# Redesigning a Nanobody Against a Bacilli N-Acetyltransferase

The target is an N-acetyltransferase from Bacilli, and the binder is a nanobody. Residues are numbered sequentially along each chain as shown.

Target sequence: MEFKFVELGGDAFAFRYDENGKMLAEITWTILGDVMVMDHTYVSPDLRGQGVAKKILDRAADYAREQDLKMEPVCSYVVTAFERYKEYEDVKV

Starting nanobody: QVQLVESGGGLVQAGGSLRLSCAASGSILSKYPVGWYRQAPGKQRELVAAIFTVGYLQYADSVKGRFTLSRDNAKNTVYLQMNSLKPEDTAVYYCNVKVGGQYWGQGTQVTVSS

Every structure and every binding outcome described here was computed, not measured in a laboratory.

## CDR2 at Glu72 and Val93

The first variant carried threonine 53 to glycine, in CDR2. The calculation rated it about level with the starting design, which remained the incumbent. Thr53 had made two hydrogen bonds to the target's Glu72, one from its backbone and one from its side chain, and had also rested against that residue. Gly53 kept only the backbone bond. Elsewhere, the binder's Lys98 gained contact with the target's Thr30. The surviving backbone bond may be part of why losing the side chain cost so little.

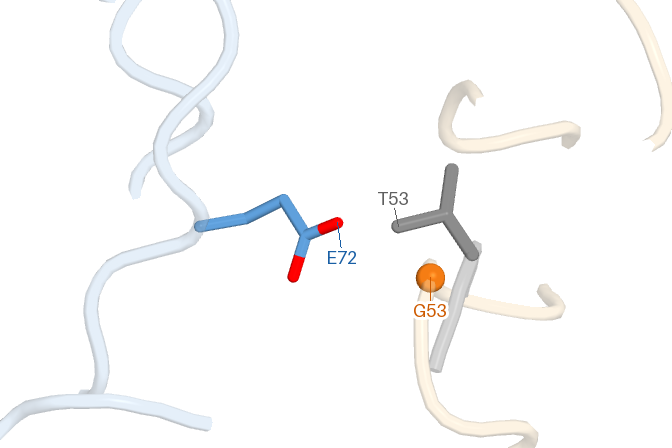
Threonine 53 to glycine beside the target's Glu72, with the old side chain in gray, the new one in orange and target residues in blue. Dashes in these pictures mark polar contacts in a single prediction; a bond that most other predictions lack is treated as absent in the text.

The next substitution was tyrosine 56 to proline, also in CDR2. This variant was predicted to bind worse than the incumbent, so the tyrosine stayed. In the incumbent, Tyr56 lay against the target's Val93, an aromatic ring on a greasy side chain. The proline variant could not be placed with confidence, so its own contacts cannot be read. Proline is smaller, not aromatic and unusually rigid, and any of these traits might have counted against it.

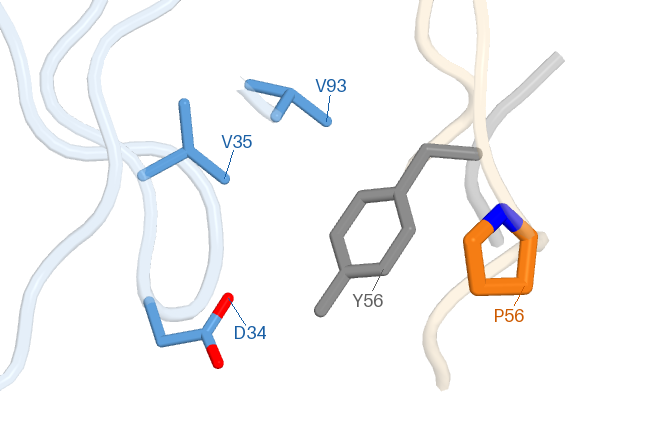
Tyrosine 56 to proline, with the target's Asp34, Val35 and Val93.

## CDR1 and the start of CDR2

Lysine 31 to arginine, in CDR1, came next. The substitution was predicted to be harmless but no improvement, and the incumbent kept its lysine. Neither side chain held a steady contact with the target. Both are long and positively charged, so a swap between them away from the interface would be expected to change little.

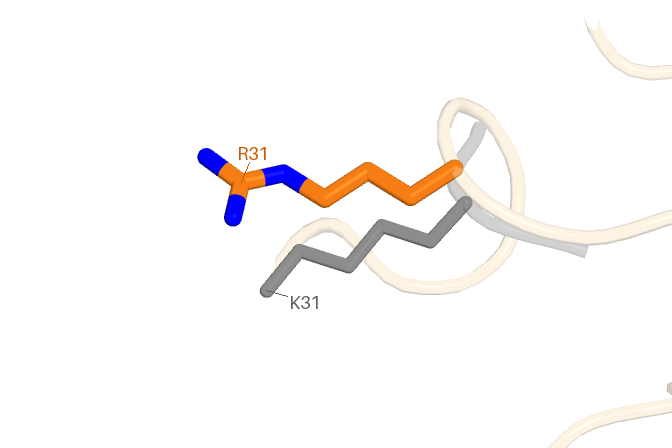
Lysine 31 to arginine, with no target residue close enough to be drawn.

Alanine 50 to tyrosine followed, at the start of CDR2. The modelled interface deteriorated, and the alanine was retained. Ala50 is a small nonpolar residue that sat against the target's Leu32. With tyrosine there, the model gave no dependable arrangement to inspect. A plausible reason is size: a large aromatic side chain may not fit where alanine did.

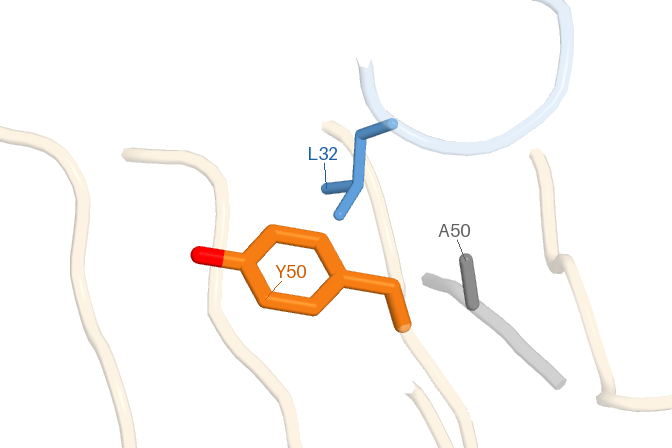
Alanine 50 to tyrosine, facing the target's Leu32.

Glycine 35 to glutamine, in CDR1, was tried next. It was disfavored by the calculation, and the incumbent was unchanged. Gly35 had only grazed the target's Leu32, so little direct contact was at stake. The glutamine variant's position was too uncertain for any new contacts to be described. Glutamine is both bulkier and more polar than glycine, and either property could be unwelcome close to a leucine.

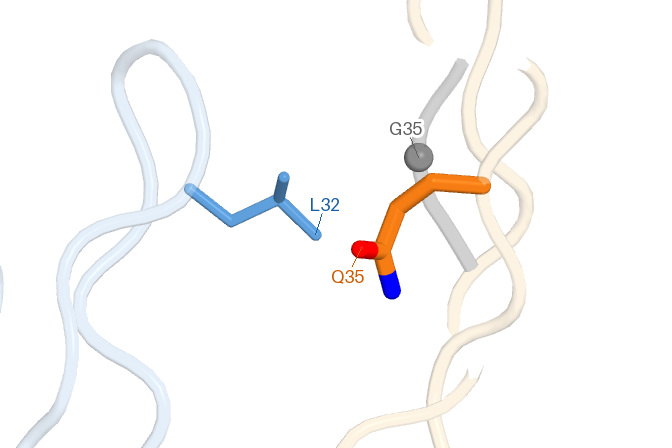
Glycine 35 to glutamine, near the target's Leu32.

## The surface around Val37 and Glu72

Attention then moved to proline 33 in CDR1, changed to tryptophan. In silico, this variant underperformed the incumbent, which kept the proline. Pro33 had rested on two target residues, the nonpolar Val37 and the acidic Glu72. No trustworthy placement emerged for the tryptophan, so the fate of those contacts is unknown. Tryptophan is much larger than proline, and crowding is one possible explanation.

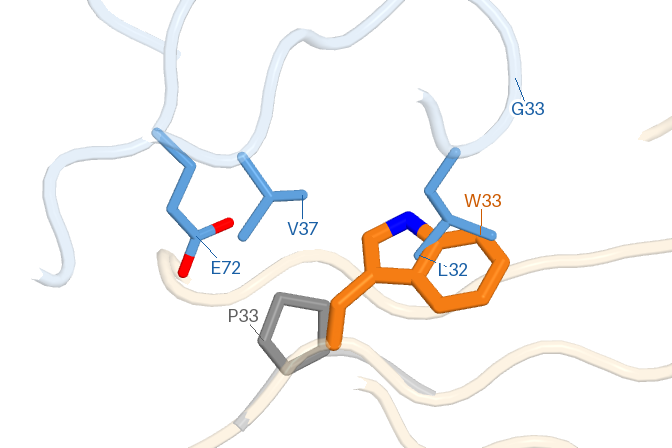
Proline 33 to tryptophan, laid onto the earlier design's pose, with the target's Leu32, Gly33, Val37 and Glu72.

The same position was then tested with a smaller side chain: proline 33 to threonine. This variant, too, was predicted to bind worse, and Pro33 remained. The contacts at stake were again those with the target's Val37 and Glu72, and again the variant's pose was too unsure to interpret. Bulk is a poor explanation here, since threonine is close to proline in size. It is more polar, though, which may suit Val37 less well.

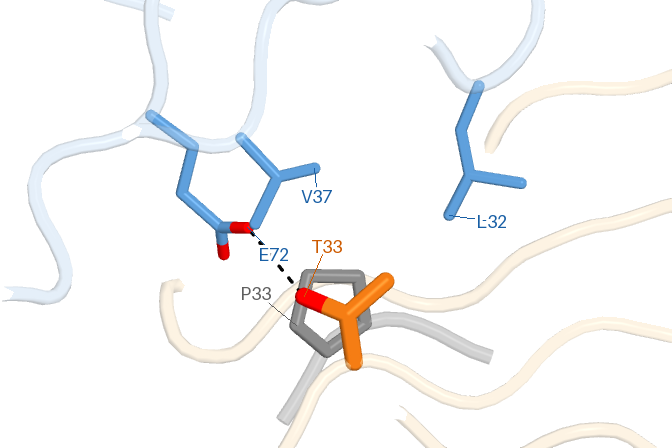
Proline 33 to threonine, with the target's Leu32, Val37 and Glu72.

Phenylalanine 52 to tryptophan, in CDR2, exchanged one aromatic residue for a larger one. The calculation disfavored it, and the incumbent went forward unaltered. Phe52 had touched three target residues: Leu32, Val35 and Glu72. The variant yielded no reliable view of how Trp52 would sit among them. Because aromaticity was preserved, the added size is the likelier problem, though the model cannot show it directly.

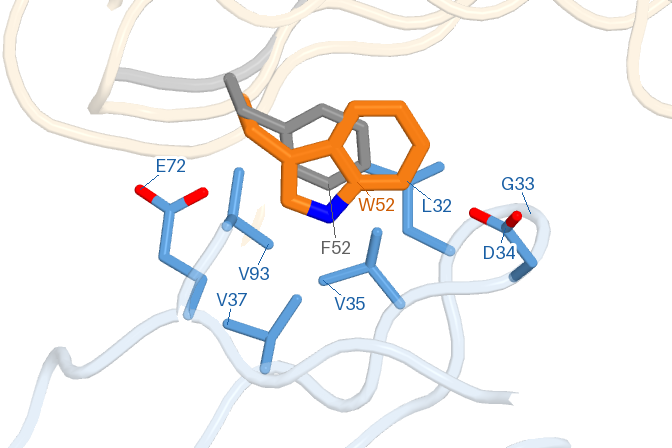
Phenylalanine 52 to tryptophan, laid onto the earlier design's pose, among the target's Leu32, Val35, Glu72 and neighboring residues.

## CDR3 at Asp11

In CDR3, lysine 98 was replaced by arginine. This variant outperformed the incumbent in silico by a large margin and became the new incumbent. Lys98 had formed a salt bridge with the target's Asp11 and had lain against Leu32 and Val37. Arg98 kept the salt bridge and the contact with Leu32, gave up the one with Val37, and added hydrogen bonds to Thr30 and to the backbone of Ile31. Away from the substitution, the binder's Tyr56 gained a hydrogen bond to the target's Asp34. Both side chains are positively charged, so charge alone does not separate them. Arginine's greater capacity for hydrogen bonding probably does.

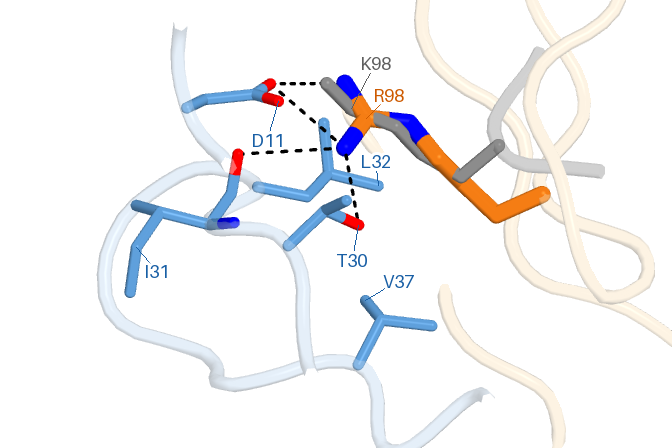
Lysine 98 to arginine, with the target's Asp11, Thr30, Ile31, Leu32 and Val37.

## CDR2 with arginine 98 in place

With Arg98 carried forward, glutamine 58 to asparagine was tested in CDR2. It was predicted to be neither helpful nor harmful to any clear degree, and Gln58 stayed. Gln58 had rested against the target's Gly33 and Asp34, and its side chain had made hydrogen bonds to both the backbone and the side chain of Asp34. Asn58 kept just one of these interactions, the bond to the Asp34 side chain. Asparagine has the same chemical group on a shorter side chain, which fits the reduced contact. The nearly level result suggests that the lost contacts carried little weight.

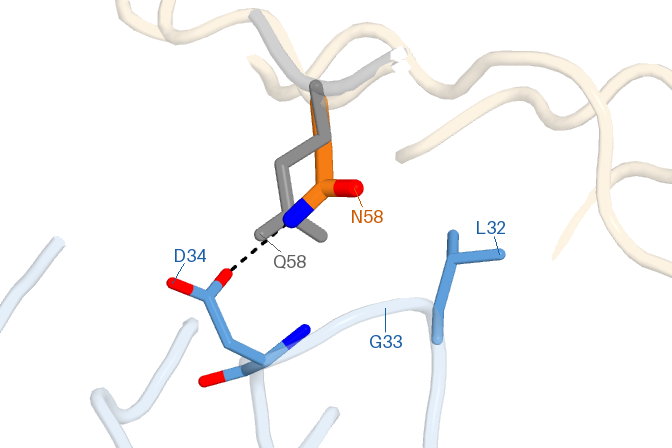
Glutamine 58 to asparagine, with the target's Leu32, Gly33 and Asp34.

Glutamine 58 to tyrosine gave the position an aromatic side chain. The modelled interface was again essentially unchanged in quality, so the incumbent held. Tyr58 still lay against the target's Gly33 and Asp34 but lost both hydrogen bonds to Asp34. Nearby, the binder's Tyr56 came to rest against Asp34 as well. The broader side chain and this extra contact may have offset the missing bonds.

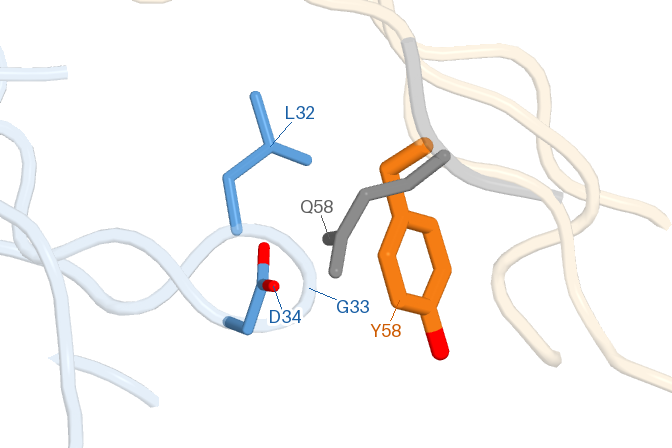
Glutamine 58 to tyrosine, with the target's Leu32, Gly33 and Asp34.

Phenylalanine 52 to tryptophan was then repeated, now alongside Arg98. It was predicted to bind far worse than the incumbent, and Phe52 was kept. The phenylalanine still covered the target's Leu32, Val35 and Glu72, and the tryptophan variant once more lacked a pose firm enough to analyze. Excess size remains the simplest inference, and the improved CDR3 did nothing to make the larger ring acceptable.

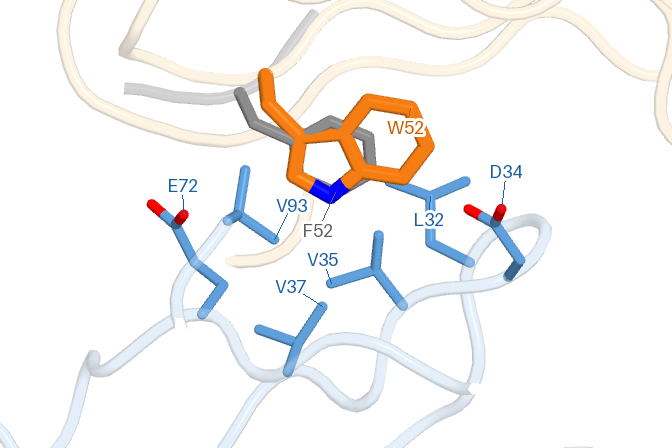
Phenylalanine 52 to tryptophan in the arginine 98 design, with the target's Leu32, Val35, Glu72 and neighboring residues.

## CDR3 at Asp39 and Val74, and its neighbors

Glycine 100 to histidine, in CDR3, was the next substitution. The calculation favored it, and His100 joined Arg98 in the new incumbent. Gly100 had made only glancing contact with the target's Asp39 and Val74. His100 formed a hydrogen bond to the backbone of Asp39 and settled against Val74, while the binder's Gln58 lost its contact with Asp34. Histidine brings a polar aromatic ring where glycine has no side chain, which probably accounts for the gain.

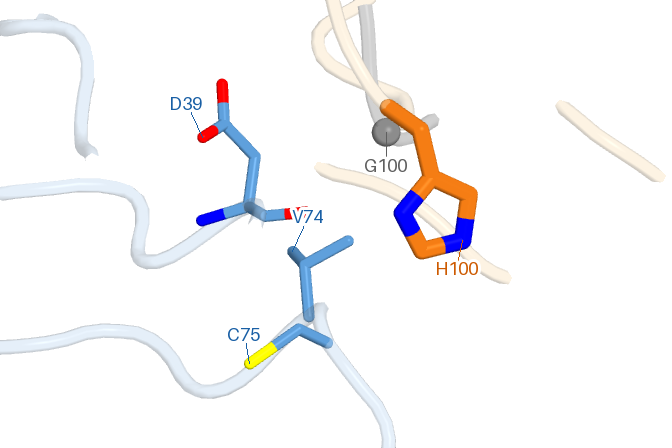
Glycine 100 to histidine, with the target's Asp39, Val74 and Cys75.

Tyrosine 56 to serine returned to CDR2. The variant came out about even with the incumbent, which kept its tyrosine. Tyr56 had been lying against the target's Val35 and Val93; Ser56 just brushed Val93, and the binder's neighboring Val54 lost its own contact there. Serine is small and polar, so the thinner contact is unsurprising, but the contacts do not explain why the loss was tolerated. The result also suggests that a missing aromatic ring was not the whole problem with proline here.

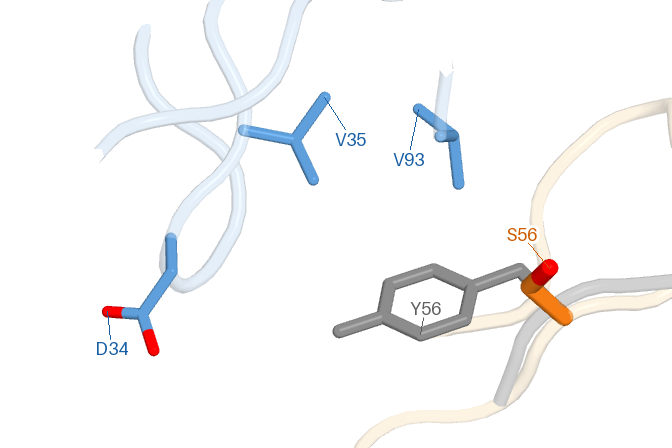
Tyrosine 56 to serine, with the target's Asp34, Val35 and Val93.

Valine 99 to glycine, in CDR3, removed a side chain between Arg98 and His100. The modelled interface improved, and Gly99 was carried forward. Val99 had held no steady contact with the target, and Gly99 made only slight contact with Asp39 and Val74. His100 even lost its hydrogen bond to the Asp39 backbone. The contacts therefore do not account for the gain. Glycine's small size may let the loop settle more easily, but that is a guess.

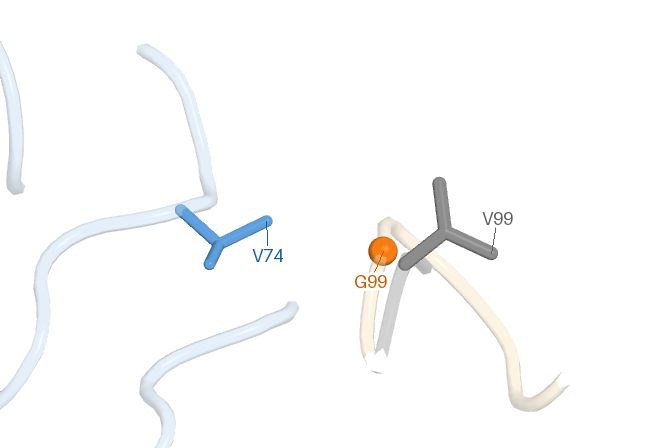
Valine 99 to glycine, near the target's Val74.

Tyrosine 32 to valine, in CDR1, was tested against this updated incumbent. It was predicted to be harmful, and Tyr32 stayed. The tyrosine had rested on the target's Val74, which the smaller Val32 scarcely reached. There were gains elsewhere: a backbone hydrogen bond from the binder's Thr53 to Glu72, and from His100 a hydrogen bond to the Asp39 backbone and contact with Cys75. These did not make up the difference, perhaps because valine is too small to cover Val74.

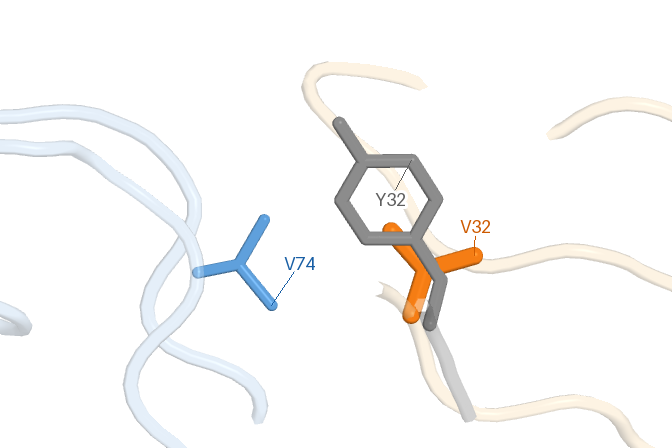
Tyrosine 32 to valine, facing the target's Val74.

Arginine 98 to histidine revisited the position opposite Asp11. This variant underperformed in silico, and the incumbent kept its arginine. His98 retained the hydrogen bond to the target's Thr30 and the contacts with Leu32 and Val37, but lost the salt bridge with Asp11 and the bond to the Ile31 backbone. His100 regained its bond to the Asp39 backbone. Against that, Tyr56 lost its interactions with Asp34 and Val35, and Gln102 lost its hydrogen bond to Asp11. Histidine is smaller than arginine and less reliably charged, which probably weakens its hold on an acidic partner.

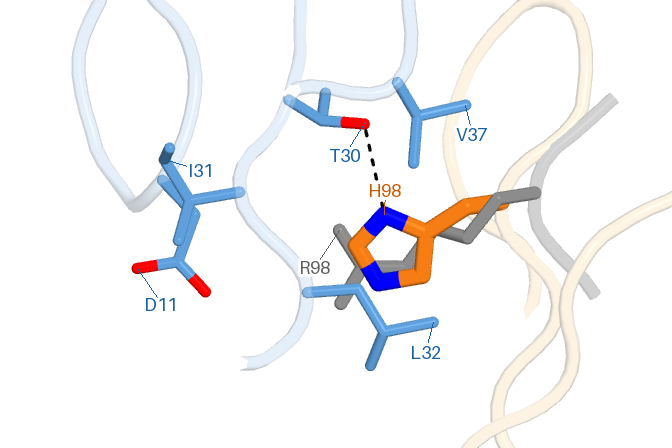
Arginine 98 to histidine, with the target's Asp11, Thr30, Ile31, Leu32 and Val37.

## The design that emerged

The overall best design combined lysine 98 to arginine, glycine 100 to histidine and valine 99 to glycine. It was predicted to bind far better than the starting nanobody.

Final nanobody: QVQLVESGGGLVQAGGSLRLSCAASGSILSKYPVGWYRQAPGKQRELVAAIFTVGYLQYADSVKGRFTLSRDNAKNTVYLQMNSLKPEDTAVYYCNVRGHGQYWGQGTQVTVSS

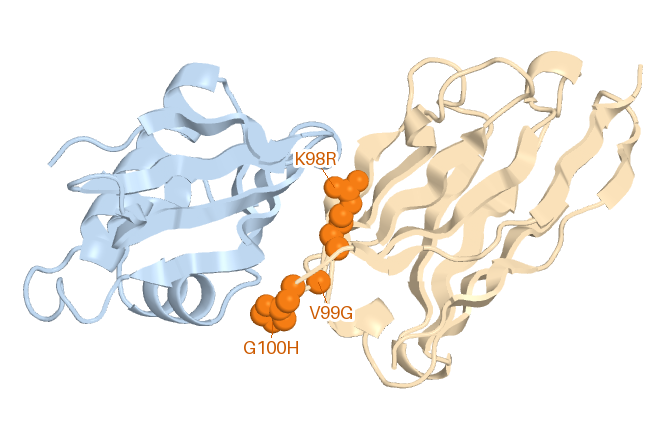
The whole final complex, with the target in pale blue, the binder in pale orange and the side chains that differ from the start shown as orange spheres.

## What this target wants from a binder

The predictions favor a positive charge opposite Asp11, carried by a side chain that can also form hydrogen bonds. At position 98, arginine was preferred to both lysine and histidine, and it alone joined the salt bridge to bonds with Thr30 and the Ile31 backbone.

Next to it, the target's nonpolar surface calls for a close match in size. Phenylalanine at 52 suits Leu32, Val35 and Glu72, and tryptophan was disfavored there in two different designs. Proline at 33 was preferred to both a bulkier and a more polar replacement. Alanine at 50 and glycine at 35 are best left small near Leu32, though each was tested with only one alternative.

Val74 appears to welcome aromatic cover. Tyrosine at 32 was preferred to valine, and histidine at 100 to glycine. Glycine at 99 was also favored, for reasons the contacts leave open.

Other positions look more forgiving. Glutamine 58 could become asparagine or tyrosine, and threonine 53 could become glycine, with little predicted change. Position 56 accepted serine but not proline, although the two were tested in different designs. More contacts, then, did not always mean a better prediction. What to avoid is clearer: oversized side chains against Leu32 and its neighbors, proline at 56, and anything at 98 that gives up the salt bridge with Asp11.